# A helical minibinder on a bacterial DUF1737 protein

The starting design is a 94-residue minibinder that lays its second and third helices across a bacterial DUF1737 domain-containing protein. All structures and binding effects described here are computed, not measured.

Target sequence: MPKYYIKSGQIKFILDSPDETSAILAALKHYKGKGMVTGPKICVSETGFDYNDKSICDDTDKYMKKV

Starting design: SNSNLSEEEEEKLVAKLANEIGPIHLKKLAKKVRAILKKGGSESDILDAINEAMEKILDAAEAQGVNPEIANKVASVLYDKAKAVIAKVVKEAQ

On helix 2, binder L47 and N51 rest on the target's F13, S44 and D48 hydrogen-bond to its H30, and M54 and L58 meet its I14 and F49. On helix 3, binder Y79 lies across the target's K3, I14 and D16, flanked by salt bridges from binder D80 and K83. Each variant is built on the running best, initially this design, and compared with it.

## Helix 3 against the target's strands

Per the model, M54->K + Y79->S probably lowers affinity sharply. No reliable pose emerges. Binder M54 and Y79 both cover the target's I14, and a charged lysine and a small serine are likely poor substitutes on that nonpolar side chain.

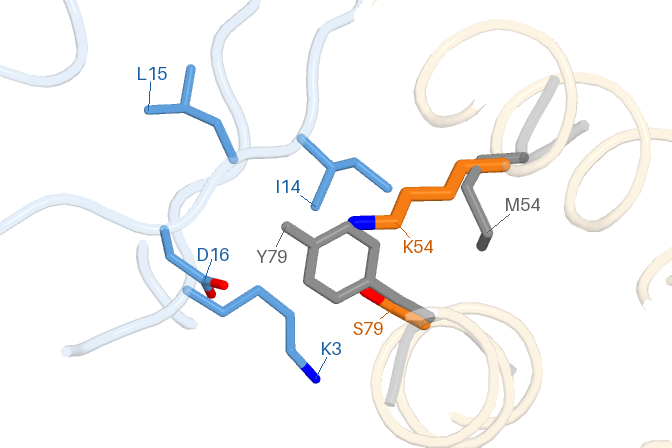
Y79->S + M54->K laid onto the earlier pose near target K3, I14, L15 and D16, with old side chains gray, new ones orange and target residues blue. Here and below, any dashes link polar atoms that lie close in one sampled model; a bond that most other predictions lack is treated as absent in the text.

Benchmarked against the running best, E69->K + Y79->T ranks far lower for predicted binding. The model cannot place it confidently. Binder E69 only grazes the target's D50, so suspicion falls on threonine, which is too short to span the surface the tyrosine covers.

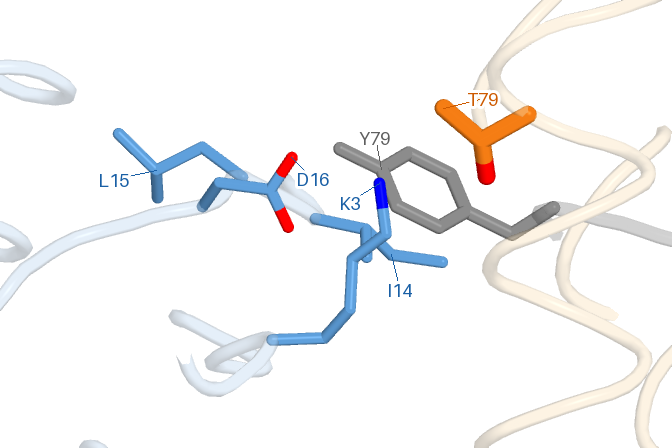
Y79->T beside target K3, I14, L15 and D16.

The computed effect of L47->M + Y79->I on binding is detrimental. The pose is again uncertain. Both replacements are hydrophobic, which suggests that shape also matters, either where binder L47 meets the target's F13 and H30 or where a branched chain replaces the flat ring.

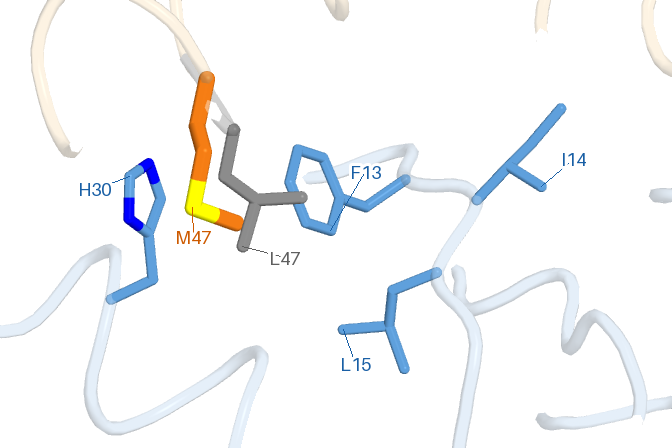
L47->M beside target F13, I14, L15 and H30.

D48->L + Y79->K probably weakens binding greatly, according to the model. No dependable complex forms. Leucine cannot reproduce binder D48's hydrogen bond to the target's H30 or its salt bridge to K34, while the new lysine would bring positive charge near the target's K3.

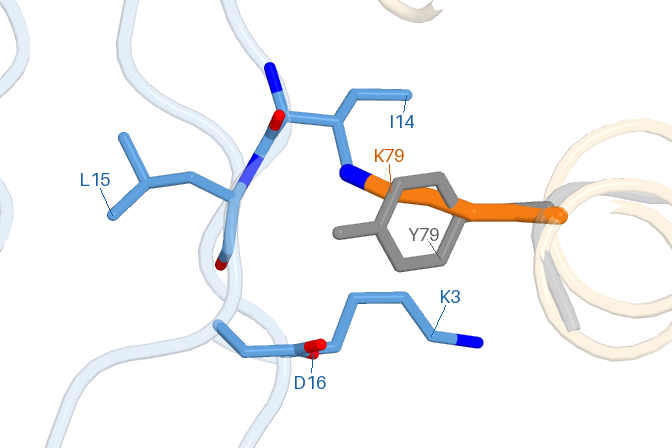
Y79->K laid onto the earlier pose, with target K3, I14, L15 and D16.

## Polar contacts around the strands

Against the running best, N51->S + D80->V ranks much lower for predicted binding. Its placement is unresolved. Serine may be too short to make binder N51's hydrogen bond to the backbone of target I14, and valine cannot pair with the target's K3 as aspartate does.

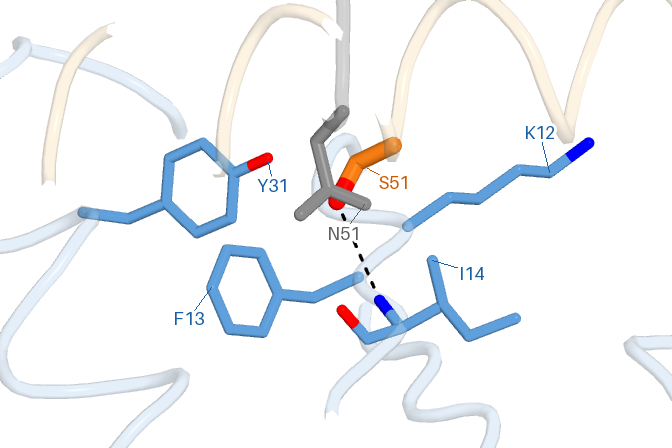
N51->S beside target K12, F13, I14 and Y31.

The predicted effect of S44->G + Y79->F is about neutral. Glycine gives up the hydrogen bond to the target's H30, while phenylalanine still packs on its K3 and I14 and meets L15 in place of D16. The ring, more than the hydroxyl, appears to be what binder position 79 contributes. The starting design remains the running best.

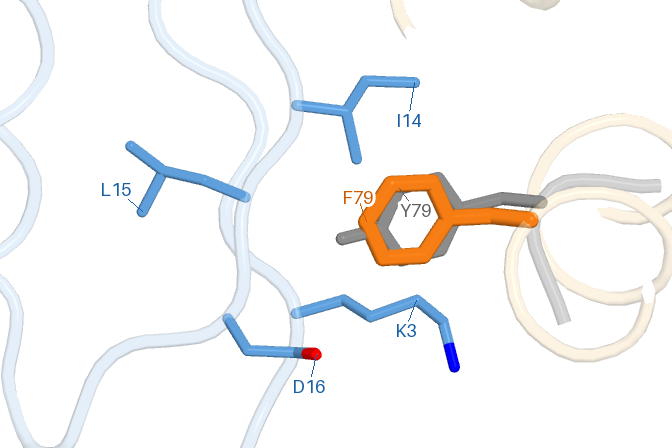
Y79->F beside target K3, I14, L15 and D16.

Per the model, E69->Y + K83->N probably lowers affinity. The variant has no trustworthy pose. Asparagine removes binder K83's salt bridge to the target's D16, a plausible cost, though the bulky tyrosine near the target's D50 may contribute.

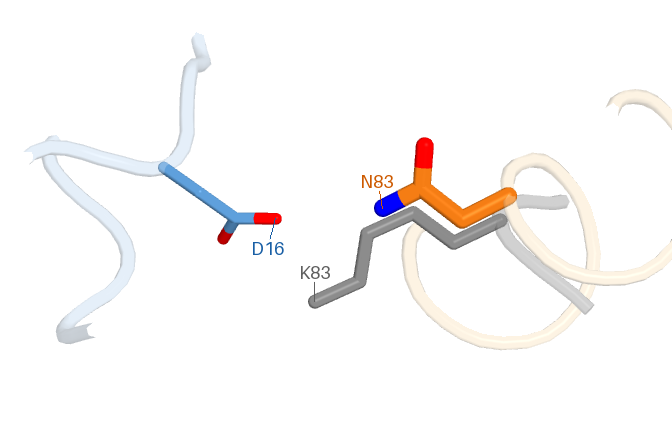
K83->N beside target D16.

## Helix 2 along F13, H30 and K34

Benchmarked against the running best, L47->E + N51->Q ranks higher for predicted binding. Glutamate packs on the target's F13 and H30 as leucine did, and glutamine keeps both the F13 contact and the bond to the I14 backbone. Elsewhere, binder Y79 gains the target's L15, while binder S76 loses a backbone hydrogen bond and K83 some packing. Longer polar chains may fit this spacing better, but the contacts do not clearly explain the gain. Both changes are carried forward.

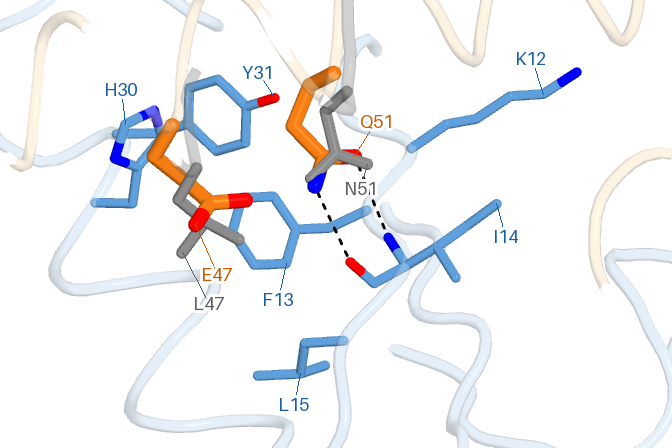
N51->Q + L47->E among target K12, F13, I14, L15, H30 and Y31.

The modelled effect of S44->D + L58->F is unfavorable. Binder S44, which now hydrogen-bonds to the target's K34, becomes a salt-bridge partner for it, and phenylalanine reaches the target's K12 as well as F49. These added contacts look attractive and leave the decline unexplained.

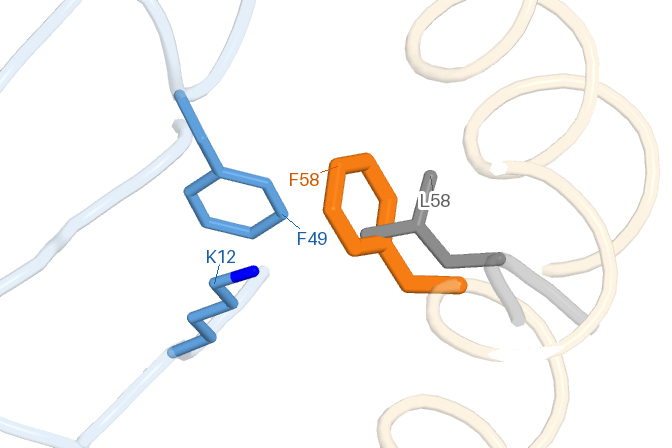
L58->F beside target K12 and F49.

The model suggests that S44->D + K83->M lowers affinity severely. Neither new residue holds a steady contact, so the links to the target's K34 and D16 disappear. Binder M54 also leaves the target's I14 and N72 loses its bond to D50, although binder E62 finds the target's K12. The charge pair at D16 may help keep the helices seated.

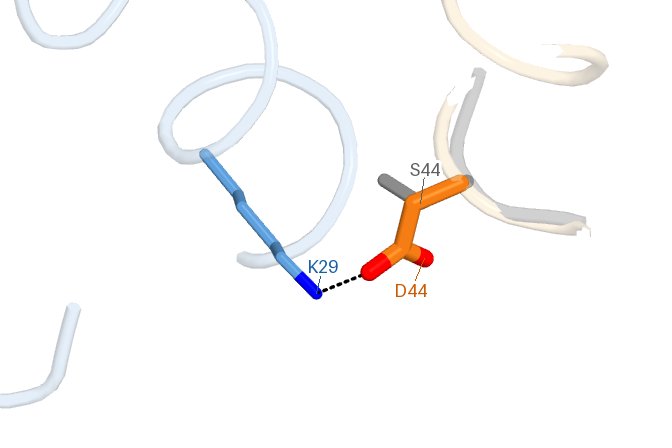
S44->D near target K29, with the old binder laid onto the new pose.

## The F49 loop and neighboring strands

Set beside the running best, P68->S + I86->V ranks higher for predicted binding. Where proline merely packs against the target's D50, serine offers the carboxylate a hydrogen bond. That may explain the gain, but binder position 86, which has no steady target contact before or after, could act through the fold. Both changes are kept.

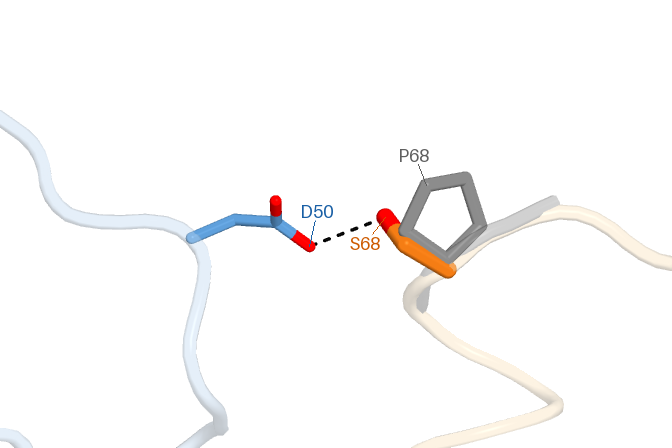
P68->S beside target D50.

The computed effect of S44->D + Y79->T is strongly detrimental. No convincing pose remains. The binder gives up both the serine bonded to the target's K34 and the ring covering its K3, I14 and L15, and each replacement has already appeared in an unfavorable pair.

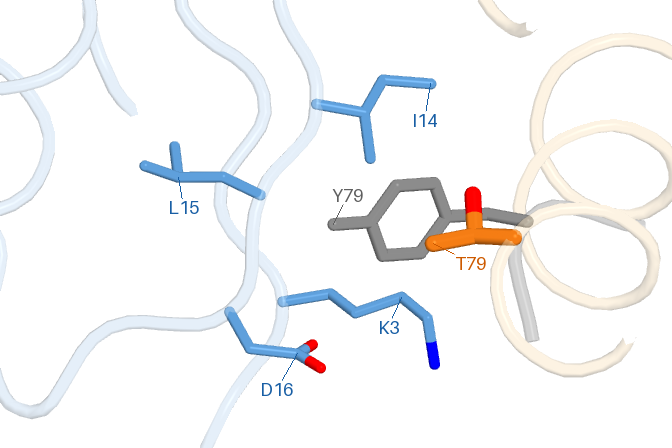
Y79->T near target K3, I14, L15 and D16.

Per the model, L58->Y + S76->V probably reduces affinity greatly. The model finds no settled arrangement. Tyrosine may be too bulky where binder L58 meets the target's F49, and branched valine, which favors helices only weakly, may fit poorly where S76 lies against the target's K3.

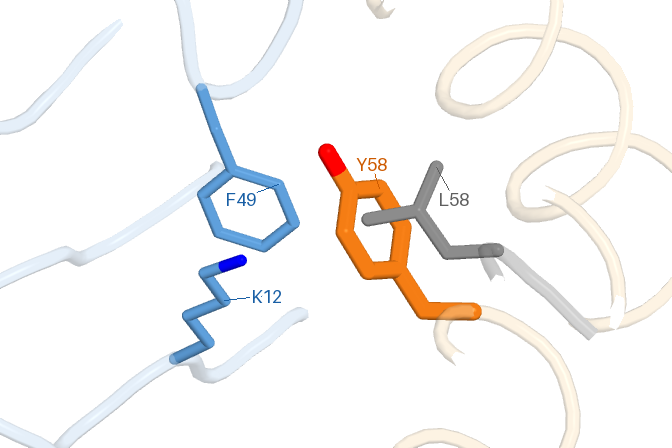
L58->Y beside target K12 and F49.

Compared with the running best, N72->D + S76->R ranks lower for predicted binding. Aspartate keeps its contacts with the target's Y5 and G48 and adds packing and a hydrogen bond at F49, but sits near the negative D50. Arginine packs on the target's K3 and Y5, placing positive charge beside that lysine. Repulsion may outweigh the new contacts, and binder E47 also loses its hold on the target's F13 and H30.

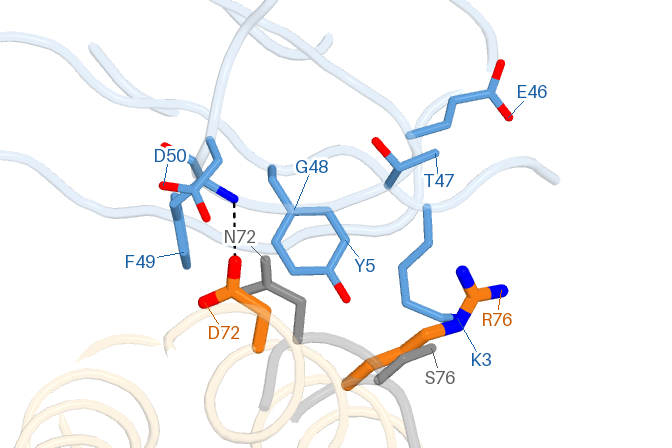
N72->D + S76->R among target K3, Y5, E46, T47, G48, F49 and D50.

The predicted effect of E7->P + Y79->T is heavily unfavorable. The pose is unreliable. Binder E7, in helix 1, makes no steady target contact, though proline could disturb that helix. Threonine at 79 has now fared badly with three different partners, which points to the missing ring.

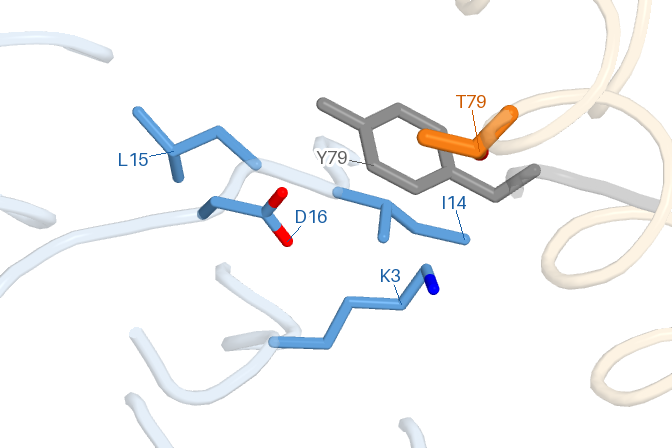
Y79->T next to target K3, I14, L15 and D16.

## The surface around F13 and I14

According to the model, E47->Q + Q51->N probably lowers affinity. The pose shifts: residue 47 of the binder leaves the target, and asparagine packs on the target's F13 and H30 without bonding to the I14 backbone. Binder S44 and D48 lose their polar links, while E55 and L58 pick up other contacts. Even these conservative changes seem enough to unseat helix 2.

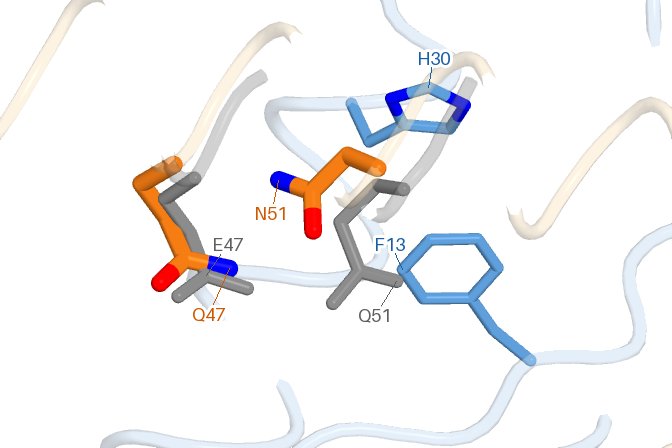
Q51->N + E47->Q near target F13 and H30, with the old binder laid onto the new pose.

Benchmarked against the running best, E47->L + D80->E ranks far lower for predicted binding. The restored leucine makes no steady contact, although it packed on the target's F13 and H30 in the starting design. Binder E80 keeps the salt bridge to the target's K3 and, like aspartate, lies near its negative D16. Hydrogen bonds to the target's K34 and Y5 are lost. What suits position 47 may depend on its neighbors, but neither change is tested alone.

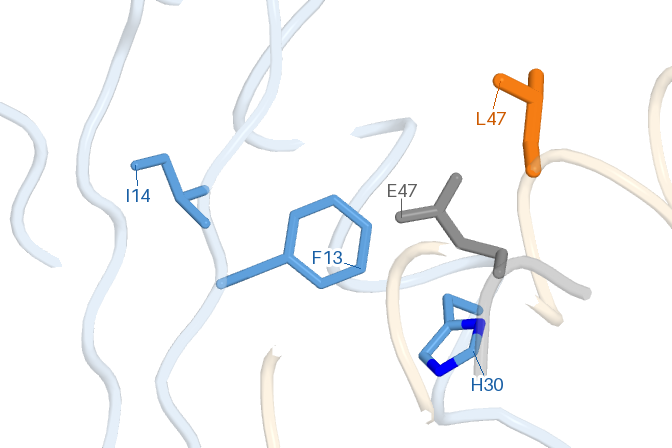
E47->L beside target F13, I14 and H30.

The modelled effect of A75->L + S76->A is favorable. Binder A75 scarcely reaches the target's I14, whereas leucine packs on its Y5, I14 and F49. Alanine at 76 gives up a hydrogen bond to the target's K3 but still rests against it, and binder N72 gains packing on Y5. Filling this hydrophobic patch is the likeliest explanation, perhaps aided by a small, helix-friendly neighbor. The pair joins the running best.

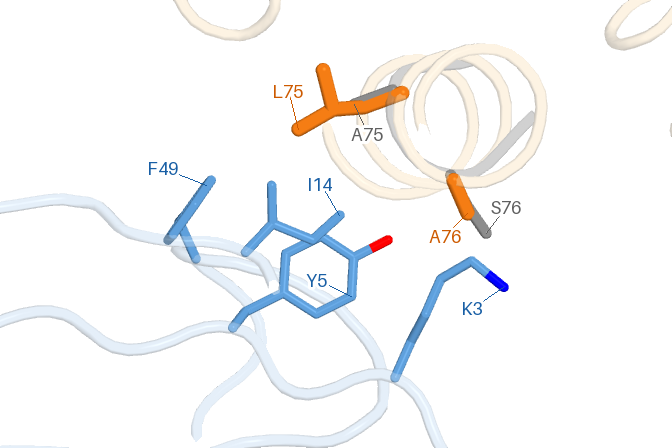
S76->A + A75->L among target K3, Y5, I14 and F49.

Per the model, Q51->H + M54->E probably lowers affinity sharply. Histidine packs on the target's F13, L15 and H30 but drops the bond to the I14 backbone. Glutamate takes over that bond, at the likely price of putting charge against the nonpolar I14 side chain. Binder E47 and S44 also lose their contacts, and new ones elsewhere apparently do not compensate.

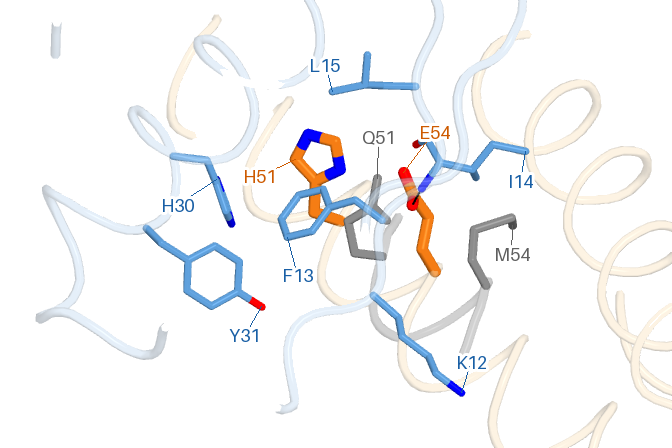
Q51->H + M54->E among target K12, F13, I14, L15, H30 and Y31.

## The assembled interface

The best design overall carries L47->E + N51->Q + P68->S + A75->L + S76->A + I86->V. It ranks far above the start for predicted binding and has a confidently modelled interface, although the bond from binder S68 to the target's D50 no longer figures among its contacts.

Final design: SNSNLSEEEEEKLVAKLANEIGPIHLKKLAKKVRAILKKGGSESDIEDAIQEAMEKILDAAEAQGVNSEIANKVLAVLYDKAKAVVAKVVKEAQ

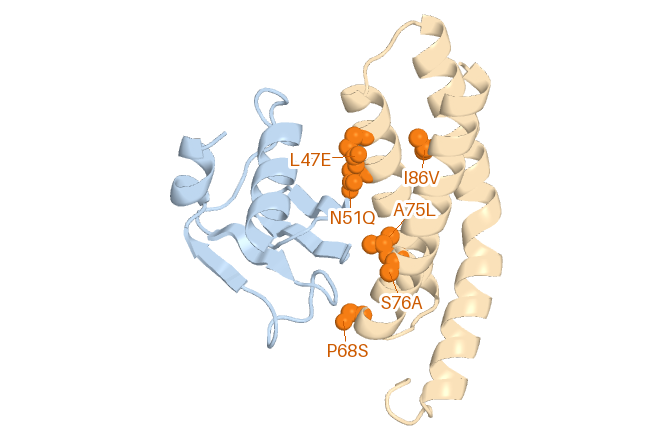
The whole final complex, with the target pale blue, the binder pale orange and side chains that differ from the start as orange spheres.

The predictions favor a nonpolar center around the target's I14. The binder supplies it with an aromatic ring at 79, methionine at 54, leucine at 58 against the target's F49, and leucine at 75 reaching Y5, I14 and F49, with a small residue beside it at 76. Along helix 2 they favor E47 together with Q51, which rest on the target's F13 while the glutamine bonds to the I14 backbone. Complementary charges line the rim: binder D48, D80 and K83 pair with the target's K34, K3 and D16.

The predictions disfavor variants that remove the ring at 79, put charge at 54, enlarge 58 to an aromatic, place aspartate at 44, break the rim's salt bridges, or add like charges beside the target's K3 and D50. Because every variant pairs two changes, these preferences are inferences, best supported for the ring at 79.